# A helical minibinder against a PEP-CTERM domain-containing protein

## The starting design and how it sits

The target is a PEP-CTERM sorting domain-containing protein from Gammaproteobacteria, and the binder is an 87-residue helical miniprotein. Every structure and every verdict on binding here comes from computation, not experiment.

Target sequence: MTKTLTLLSSVCFFVMASTSWATPVTCGSSQRTATLDSATECKTGEGNTLGNGSTINALYGPTWTQQGSNDGANGTNGFLTTNADSWGQHVTGTWSIDASFWSLFGEAVISIHVGNGGGSPDHFAWAIETGATSGTFSYDKLNGGGGGLSNMKLWSRGTPSTVAEPGSIALLGLGLAGLVASRRKQR

Starting binder: NVKEEERRFQRKLLEIAKILEELEAEDEDFAPLIALLKESLRFISEAVYEELEKNPDAAEFIKEMQAVLEYYKAFAEELLRRRRRRR

A model of the two together, with the target as the first chain:
């Protein structure tokens, strides 16, 4: 008998319940597959993950803004930290989001793009479990051309669950935001 | 170039977010003001990416938005300094 049989029974039940919060989400094709922890879903597509958000908007609806991008190298840019063992065709690594992200924004997507080269898909985008700040990811080219990891980006949408706003402070903020908007080159 | 200005913008946004988190730890008299500052930061971030969607080479606009963020940062730092004095 294993010395942990009774403990294993109780722990297995508890562990099965616990692992639901960190369940990896895998998507891709017979040519390219990727997995990311602490996600709720993954969507894929062809072409570059455009820095202006249009690619993510097409997958998850408007209006996503970029909050960091690591392009072909590990590091921290904006709210996003990426630490991959390679930027190639077989990748294991970690991602993290600075915790202050969740004080500003309500939703997160992490995307990766891989080189075209005739294979598919070219990008993967995971909706991140609200409040998650770190996890692992992997990417593997299984078949076809191209397919080297070229970037990881972080995207934000919306506000955290609760916002309170007194009238006088709202007027100050609208004044500053109005100034910013009036200086944009809309035409 | 646009990528460089974008990285500078994102770094500055993170800096301000960290200051606002520190202010939130006090979470008494400043909560409504912090909420307003957060809304303003979200608006500015959205404005940058709306402009980049229309004009991918909008480096000057991003530089202008960085200047606005410098003002927000200075304001947030002053609030933090006033909190320390009042304690």
């Amino acid at each position: 008998m294993t010395k942990t049989l009774t403990l294993l029974s109780s722990v297995c039940f508890f562990v099965m319940a616990s692992t639901s919060w960190a369940t990896p989400v895998t998507c891709g094709s017979s040519q390219r597959t990727a997995t990311l922890d602490s996600a709720t879903e993954c969507k894929t597509g062809e072409g570059n993950t455009l820095g202006n958000g249009s690619t993510i908007n097409a997958l998850y609806g408007p209006t996503w803004t970029q909050q960091g991008s690591n392009d072909g190298a590990n590091g921290t840019n904006g709210f996003l930290t990426t630490n991959a063992d390679s930027w190639g065709q077989h990748v294991t690594g970690t991602w993290s989001i600075d915790a202050s992200f969740w004080s500003l924004f309500g939703e997160a997507v992490i995307s990766i793009h891989v080189g075209n080269g005739g294979g598919s898909p070219d990008h993967f985008a995971w909706a991140i479990e609200t409040g998650a700040t770190s996890g692992t990811f992997s990417y593997d080219k299984l078949n076809g051309g191209g397919g080297g990891l070229s970037n990881m980006k972080l995207w934000s949408r919306g506000t955290p669950s609760t916002v309170a706003e007194p009238g006088s402070i709202a007027l100050l903020g609208l004044g500053l935001a109005g100034l910013v908007a009036s200086r944009r080159k809309q035409r | 170039n646009v990528k460089e200005e974008e990285r500078r913008f994102q770094r500055k946004l993170l800096e301000i977010a960290k200051i606002l988190e520190e202010l939130e730890a006090e979470d008494e008299d400043f909560a409504p003001l912090i909420a307003l500052l957060k809304e303003s930061l979200r608006f500015i971030s959205e404005a940058v990416y709306e402009e980049l969607e229309k004009n991918p080479d909008a480096a000057e606009f991003i530089k202008e938005m960085q200047a606005v963020l410098e003002y927000y940062k200075a304001f947030a730092e002053e609030l933090l300094r006033r909190r320390r004095r009042r304690r």

The binder's helix 1 runs across the target's strands and neighbouring loops. Binder Glu6 hydrogen-bonds to target Gln66, Gln10 rests against Gln67, and Arg7 forms a salt bridge with Asp71. Further along, binder Leu13, Leu14 and Ala17 gather around target Phe79, Lys18 pairs with Asp98, and Glu21 lies against Ser100.

On helix 2, binder Lys38 and Arg42 hydrogen-bond to the backbone of target Ser103 and Leu104 respectively, Ser45 bonds to Gln67, and Tyr49 covers Asn52, Thr65 and Gln66. Binder Leu33, Leu36, Phe61 and Met65 meet the target's C-terminal stretch, from Ile169 onward.

Each variant is built on the best design so far, called the parent, and compared with it.

## Helix 1 against the target's strands

Arg7His with Gln10Leu makes predicted binding much weaker. In the parent, binder Arg7 pairs with target Asp71 and Gln10 lies against Gln67; the variant cannot be placed reliably on the target. Histidine is shorter than arginine and mostly uncharged, while leucine brings a nonpolar group to a polar surface. Either could be responsible.

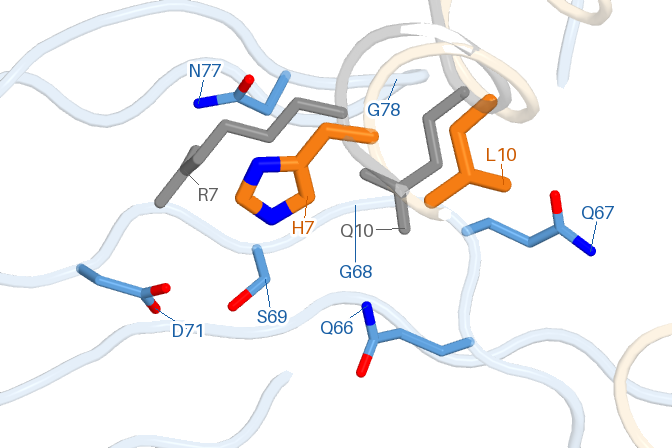
Arg7His and Gln10Leu near target Gln66, Gln67, Asp71 and Asn77, with old side chains in gray, new ones in orange and target residues in blue. Only one of the repeated predictions is pictured each time, with dashes for its possible hydrogen bonds; only those that persist from model to model count as bonds in the text.

With Arg7Glu and Leu14Ala applied, modelled binding is sharply reduced, and again no dependable pose emerges. Glutamate would face target Asp71 with a like charge, and alanine lacks the bulk that binder Leu14 sets against target Phe79 and Asp98. The pairing leaves their separate costs unknown.

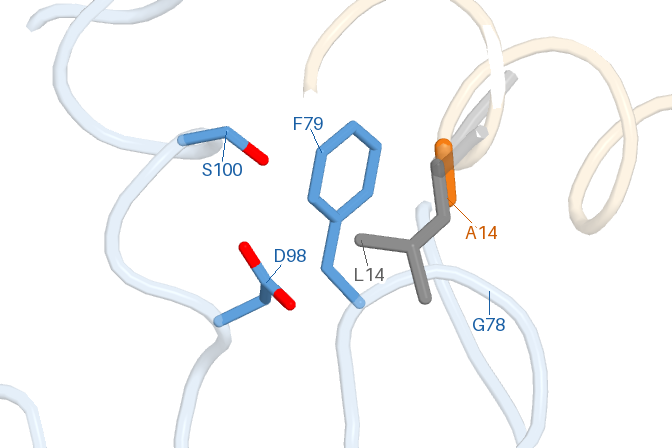
Leu14Ala beside target Gly78, Phe79, Asp98 and Ser100.

## The edges of the interface

Compared with the parent, the binder carrying Leu13Val and Tyr49Gln shows a gain in predicted affinity. Valine keeps the leucine's contact with target Phe79. Glutamine stays against target Thr65 but gives up the tyrosine's contacts with Asn52 and Gln66. Elsewhere, binder Glu53 gains a hydrogen bond to the backbone of target Gly53, while Lys38 no longer rests on Ser103 and Arg42 loses its bond to Leu104. A slimmer, flexible side chain at 49 may let the end of helix 2 settle better, though neither edit can be credited alone. Both are carried forward.

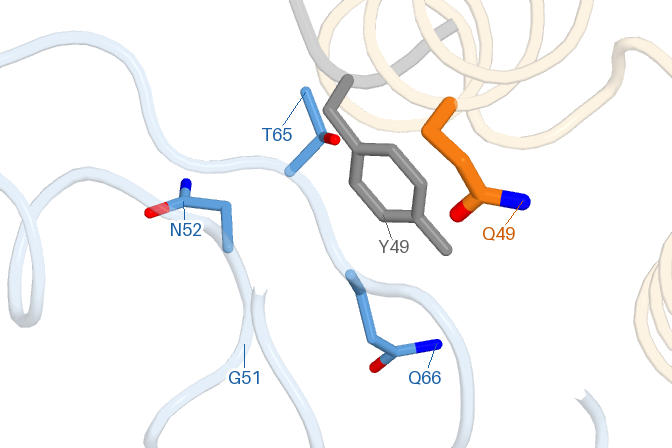
Tyr49Gln near target Asn52, Thr65 and Gln66.

The computed verdict on Glu21Asp with Glu64Arg is stabilizing for binding. Binder Glu21 only leans on target Ser100, whereas Asp21 hydrogen-bonds to both Ser100 and Ser103. The shorter side chain plausibly holds its carboxylate at a better distance for these serines. Position 64 gives up a salt bridge to target Arg183, and the arginine finds no lasting partner. The pose also shifts, and binder Leu36 leaves target Ile169. The new hydrogen bonds are the likeliest source of the gain, and both edits join the parent.

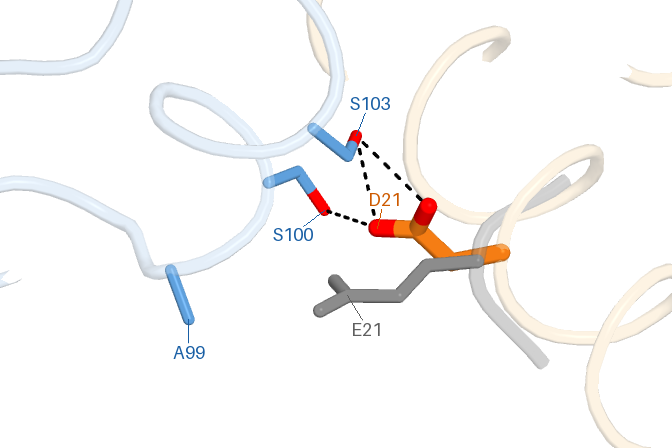
Glu21Asp beside target Ala99, Ser100 and Ser103.

Following Glu26Lys and Ile44Val, the binder is expected to bind less tightly. Neither position holds a steady contact with the target before or after. The pose moves and binder Phe43 comes to rest on target Ala170, but the contacts do not explain the loss.

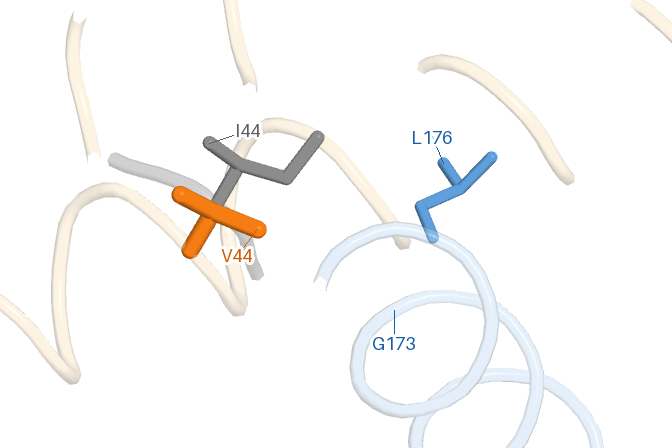
Ile44Val with target Gly173 and Leu176.

Introduce Ala67Lys and Val68Ile, and the prediction is no real shift in binding. Both sit on binder helix 3, where neither the old nor the new side chains engage the target consistently, which may be why the extra bulk and charge are tolerated. The parent stays as it is.

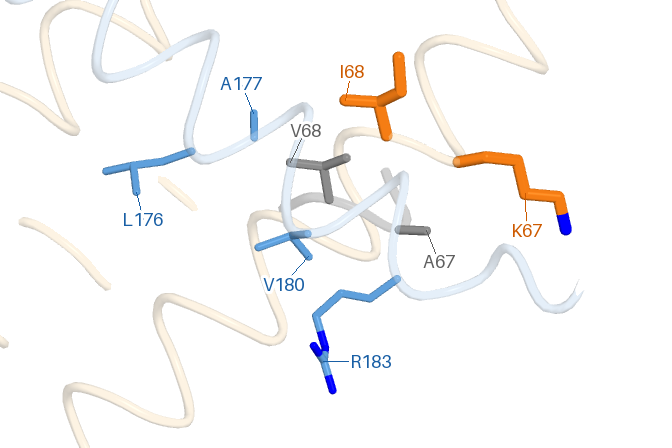
Ala67Lys and Val68Ile with target Leu176, Ala177, Val180 and Arg183.

## The Phe79 patch and the Thr65 strand

Leu14Gln with Asp27Leu makes computed binding far weaker, leaving no trustworthy pose. In the parent, binder Leu14 sits against target Phe79 and Asp98, while Asp27 lies in a loop with no regular target partner. A polar amide is probably a poor substitute for leucine against the aromatic ring, although the loop edit could also disturb the binder.

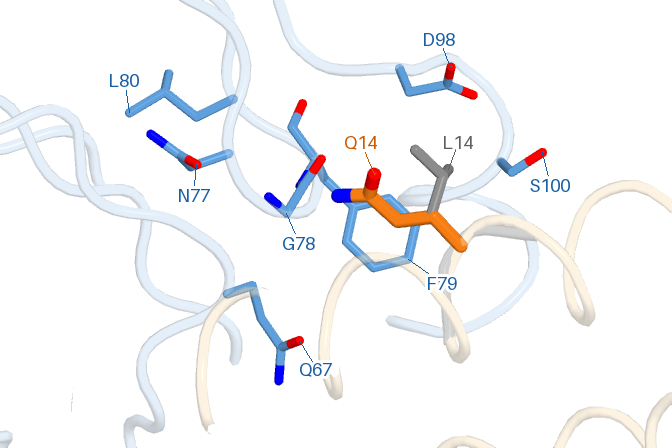
Leu14Gln laid onto the parent's pose, among target Gln67, Asn77, Phe79, Leu80 and Asp98.

When Leu14Gln is paired with Glu28Asp instead, predicted binding is again greatly reduced and the placement is uncertain. Binder Glu28 makes no sustained target contact in the parent, and aspartate keeps its charge. The shared edit is therefore the stronger suspect. Together with the alanine variant, this suggests that the Phe79 patch needs a sizeable nonpolar side chain at binder position 14.

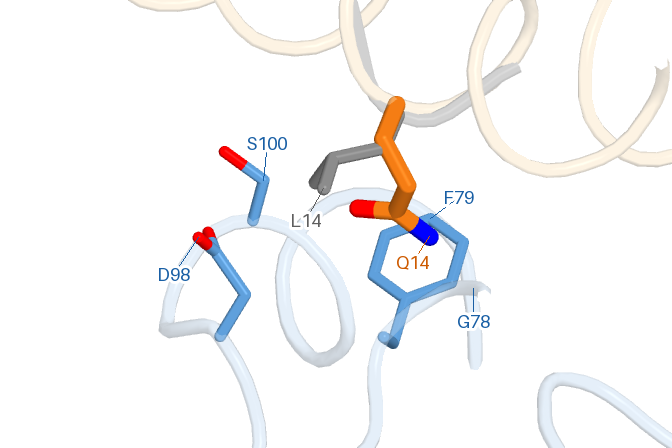
Leu14Gln laid onto the parent's pose, beside target Gly78, Phe79, Asp98 and Ser100.

Relative to the parent, the binder carrying only Glu46Asp shows a large loss of predicted affinity. Binder Glu46, on helix 2, lies against target Thr65; with aspartate, the complex has no reliable arrangement. The charge is unchanged, so lost reach or aspartate's lower preference for helices may be the cause. The one contact does not readily account for so large a drop.

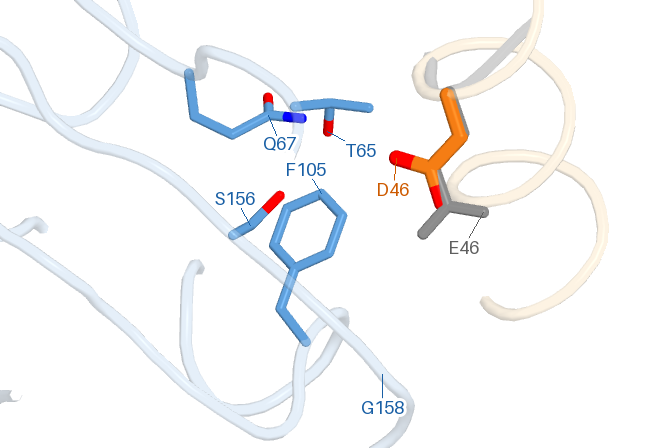
Glu46Asp laid onto the parent's pose, near target Thr65, Gln67 and Phe105.

## Around Asp71

Lys3Tyr is judged destabilizing for modelled binding. Binder Lys3 only grazes target Asp71, and tyrosine makes no persistent contact at all. Even a loosely placed positive charge may help beside this aspartate, an attraction that a neutral ring cannot supply.

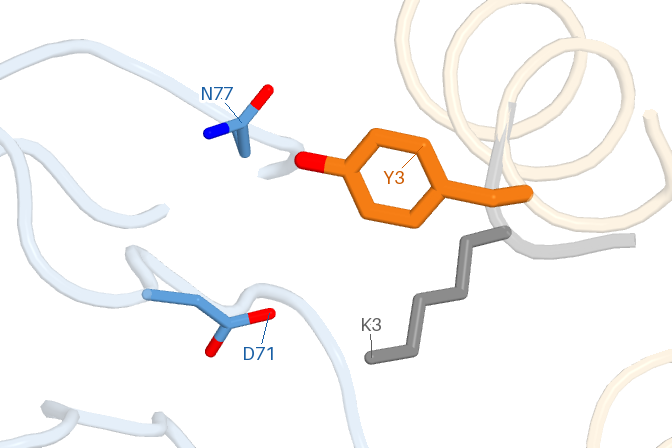
Lys3Tyr near target Asp71 and Asn77.

After Arg7Ser and Glu28Asp, the binder is predicted to bind far less tightly, with no well-defined pose. In the parent, binder Arg7 bridges to target Asp71 and lies along Asn77, while Glu28 has no stable partner. Serine offers neither the charge nor the length. Histidine, glutamate and serine at position 7 all accompany large losses, which points to a need for a long, positive side chain. Each comes with a second edit, however, and Glu28Asp is not cleared.

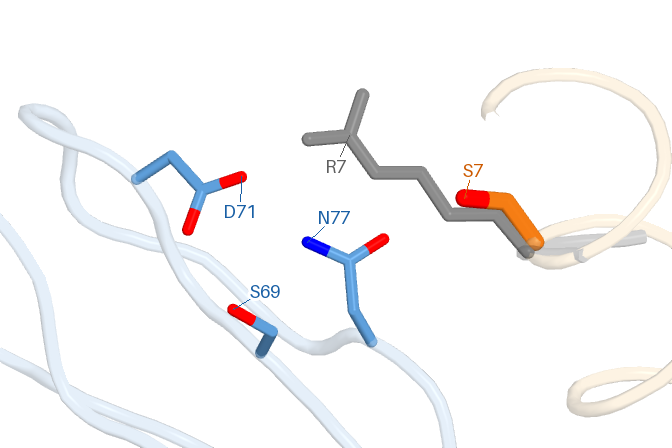
Arg7Ser laid onto the parent's pose, with target Ser69, Asp71 and Asn77.

## The Gly53 contact and helices 1 and 3

Introducing Glu53Asp alone brings an improvement in predicted binding. The binder's aspartate keeps the hydrogen bond to the backbone of target Gly53 and drops the glutamate's contact with Asn52. The pose shifts: binder Gln10 regains target Gln67, Leu36 returns to Ile169, and Arg42 bonds again to the Leu104 backbone, while Ala17 loses touch with Leu104. Making the same bond on a shorter tether seems to seat the whole binder better. The edit is carried forward.

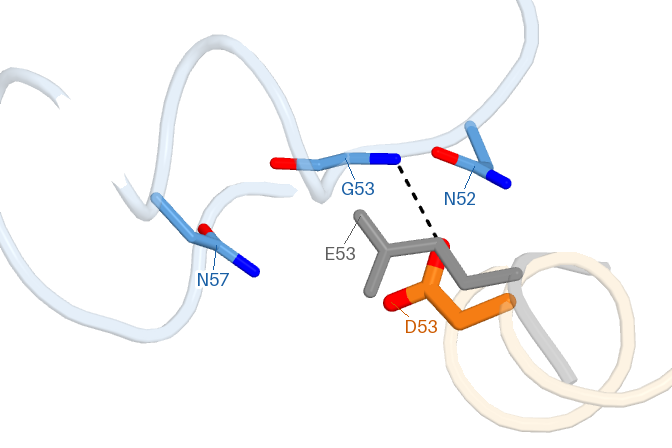
Glu53Asp near target Asn52, Gly53 and Asn57, with the parent laid onto the new pose.

Asp29Glu with Phe61Tyr makes predicted binding much weaker. Neither position steadily touches the target in this parent or in the variant, yet the pose moves. Binder Arg7 loses target Asn77, Gln10 loses Gln67, and Arg42 loses its bond to Leu104. The effect appears indirect, perhaps through the way the binder's helices fit together.

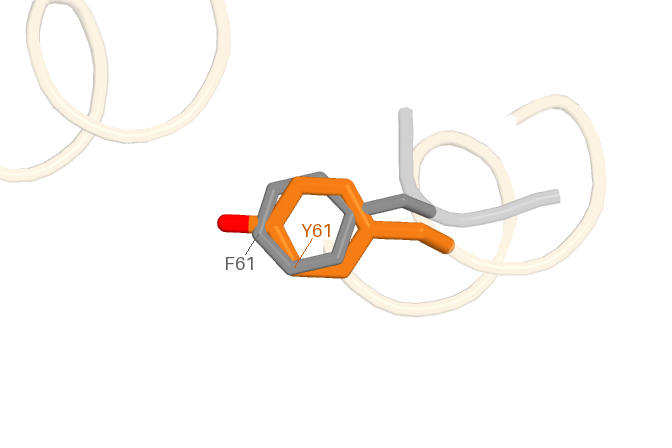
Phe61Tyr, with no target residue close enough to be drawn.

With Glu6Lys and Ala17Ile applied, expected binding falls steeply and no credible pose remains. In the parent, binder Glu6 hydrogen-bonds to target Gln66 and Ala17 sits against Phe79. Lysine reverses the charge and cannot accept a hydrogen bond, while branched isoleucine may crowd a space that suits a methyl group. The variant does not separate these explanations.

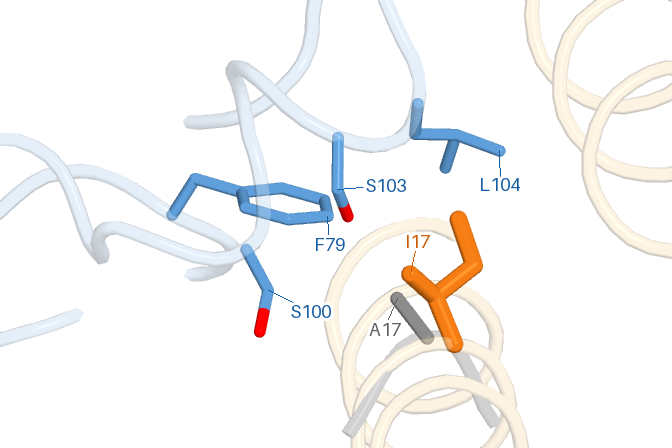
Ala17Ile laid onto the parent's pose, beside target Phe79, Ser100, Ser103 and Leu104.

Set against the parent, the binder carrying Glu60Gly shows essentially no change in predicted affinity. This helix 3 position has no enduring target contact as either residue, so the side chain appears dispensable for the interface. The edit is not kept.

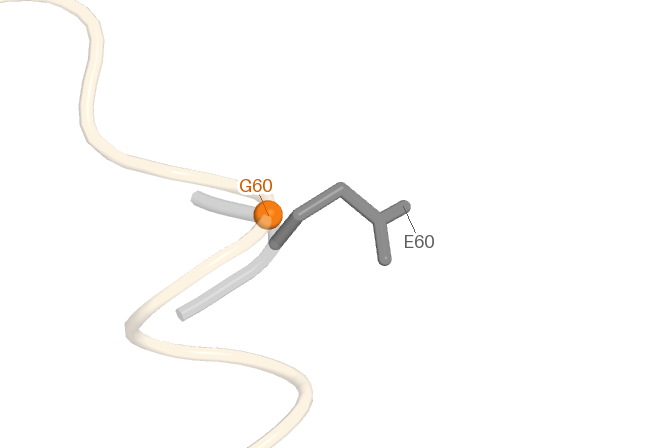
Glu60Gly, with no target residue near enough to be drawn.

## The final design

The best design overall carries Leu13Val, Glu21Asp, Tyr49Gln, Glu53Asp and Glu64Arg. Its predicted binding is far better than that of the starting design, and its interface is modelled with confidence.

Final binder: NVKEEERRFQRKVLEIAKILDELEAEDEDFAPLIALLKESLRFISEAVQEELDKNPDAAEFIKRMQAVLEYYKAFAEELLRRRRRRR

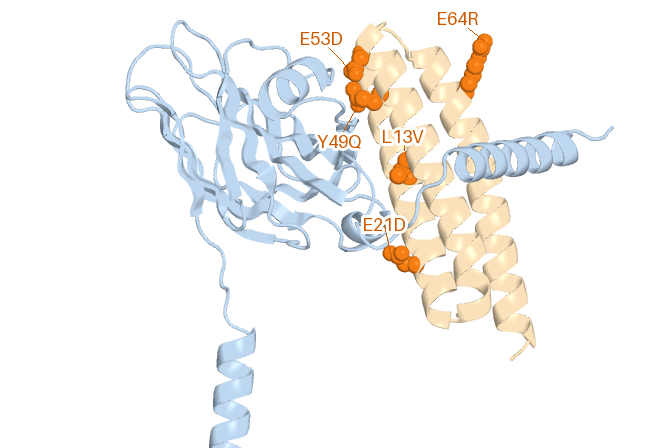
The final complex, with the target in pale blue, the binder in pale orange and the side chains that differ from the start as orange spheres.

## What this target wants

On binder helix 1, the predictions favor positive side chains at 3 and 7, where lysine and arginine both pair with target Asp71 in the final model. Target Phe79 appears to want a nonpolar cluster, with leucine at 14, a small residue at 17, and valine sufficient at 13. Polar contacts flank it: binder Glu6 and Gln10 with target Gln66, Lys18 with Asp98, and Asp21 with Ser100 and Ser103.

On helix 2, binder Lys38, Leu41 and Arg42 surround target Leu104, Leu36 meets Ile169, Ser45 bonds to Gln67, and Gln49 bonds to the Gln66 backbone. Side-chain length has to be judged site by site, since the predictions favor aspartate at 53 but glutamate at 46. Binder Glu39 sits near the like charge of target Glu165, and changing it remains untested.

The models argue against removing the positive charges near Asp71, putting a small or polar residue at 14, or combining a charge reversal at 6 with more bulk at 17. They also caution against treating positions outside the interface as free, because some edits there are neutral while others move the pose and weaken predicted binding.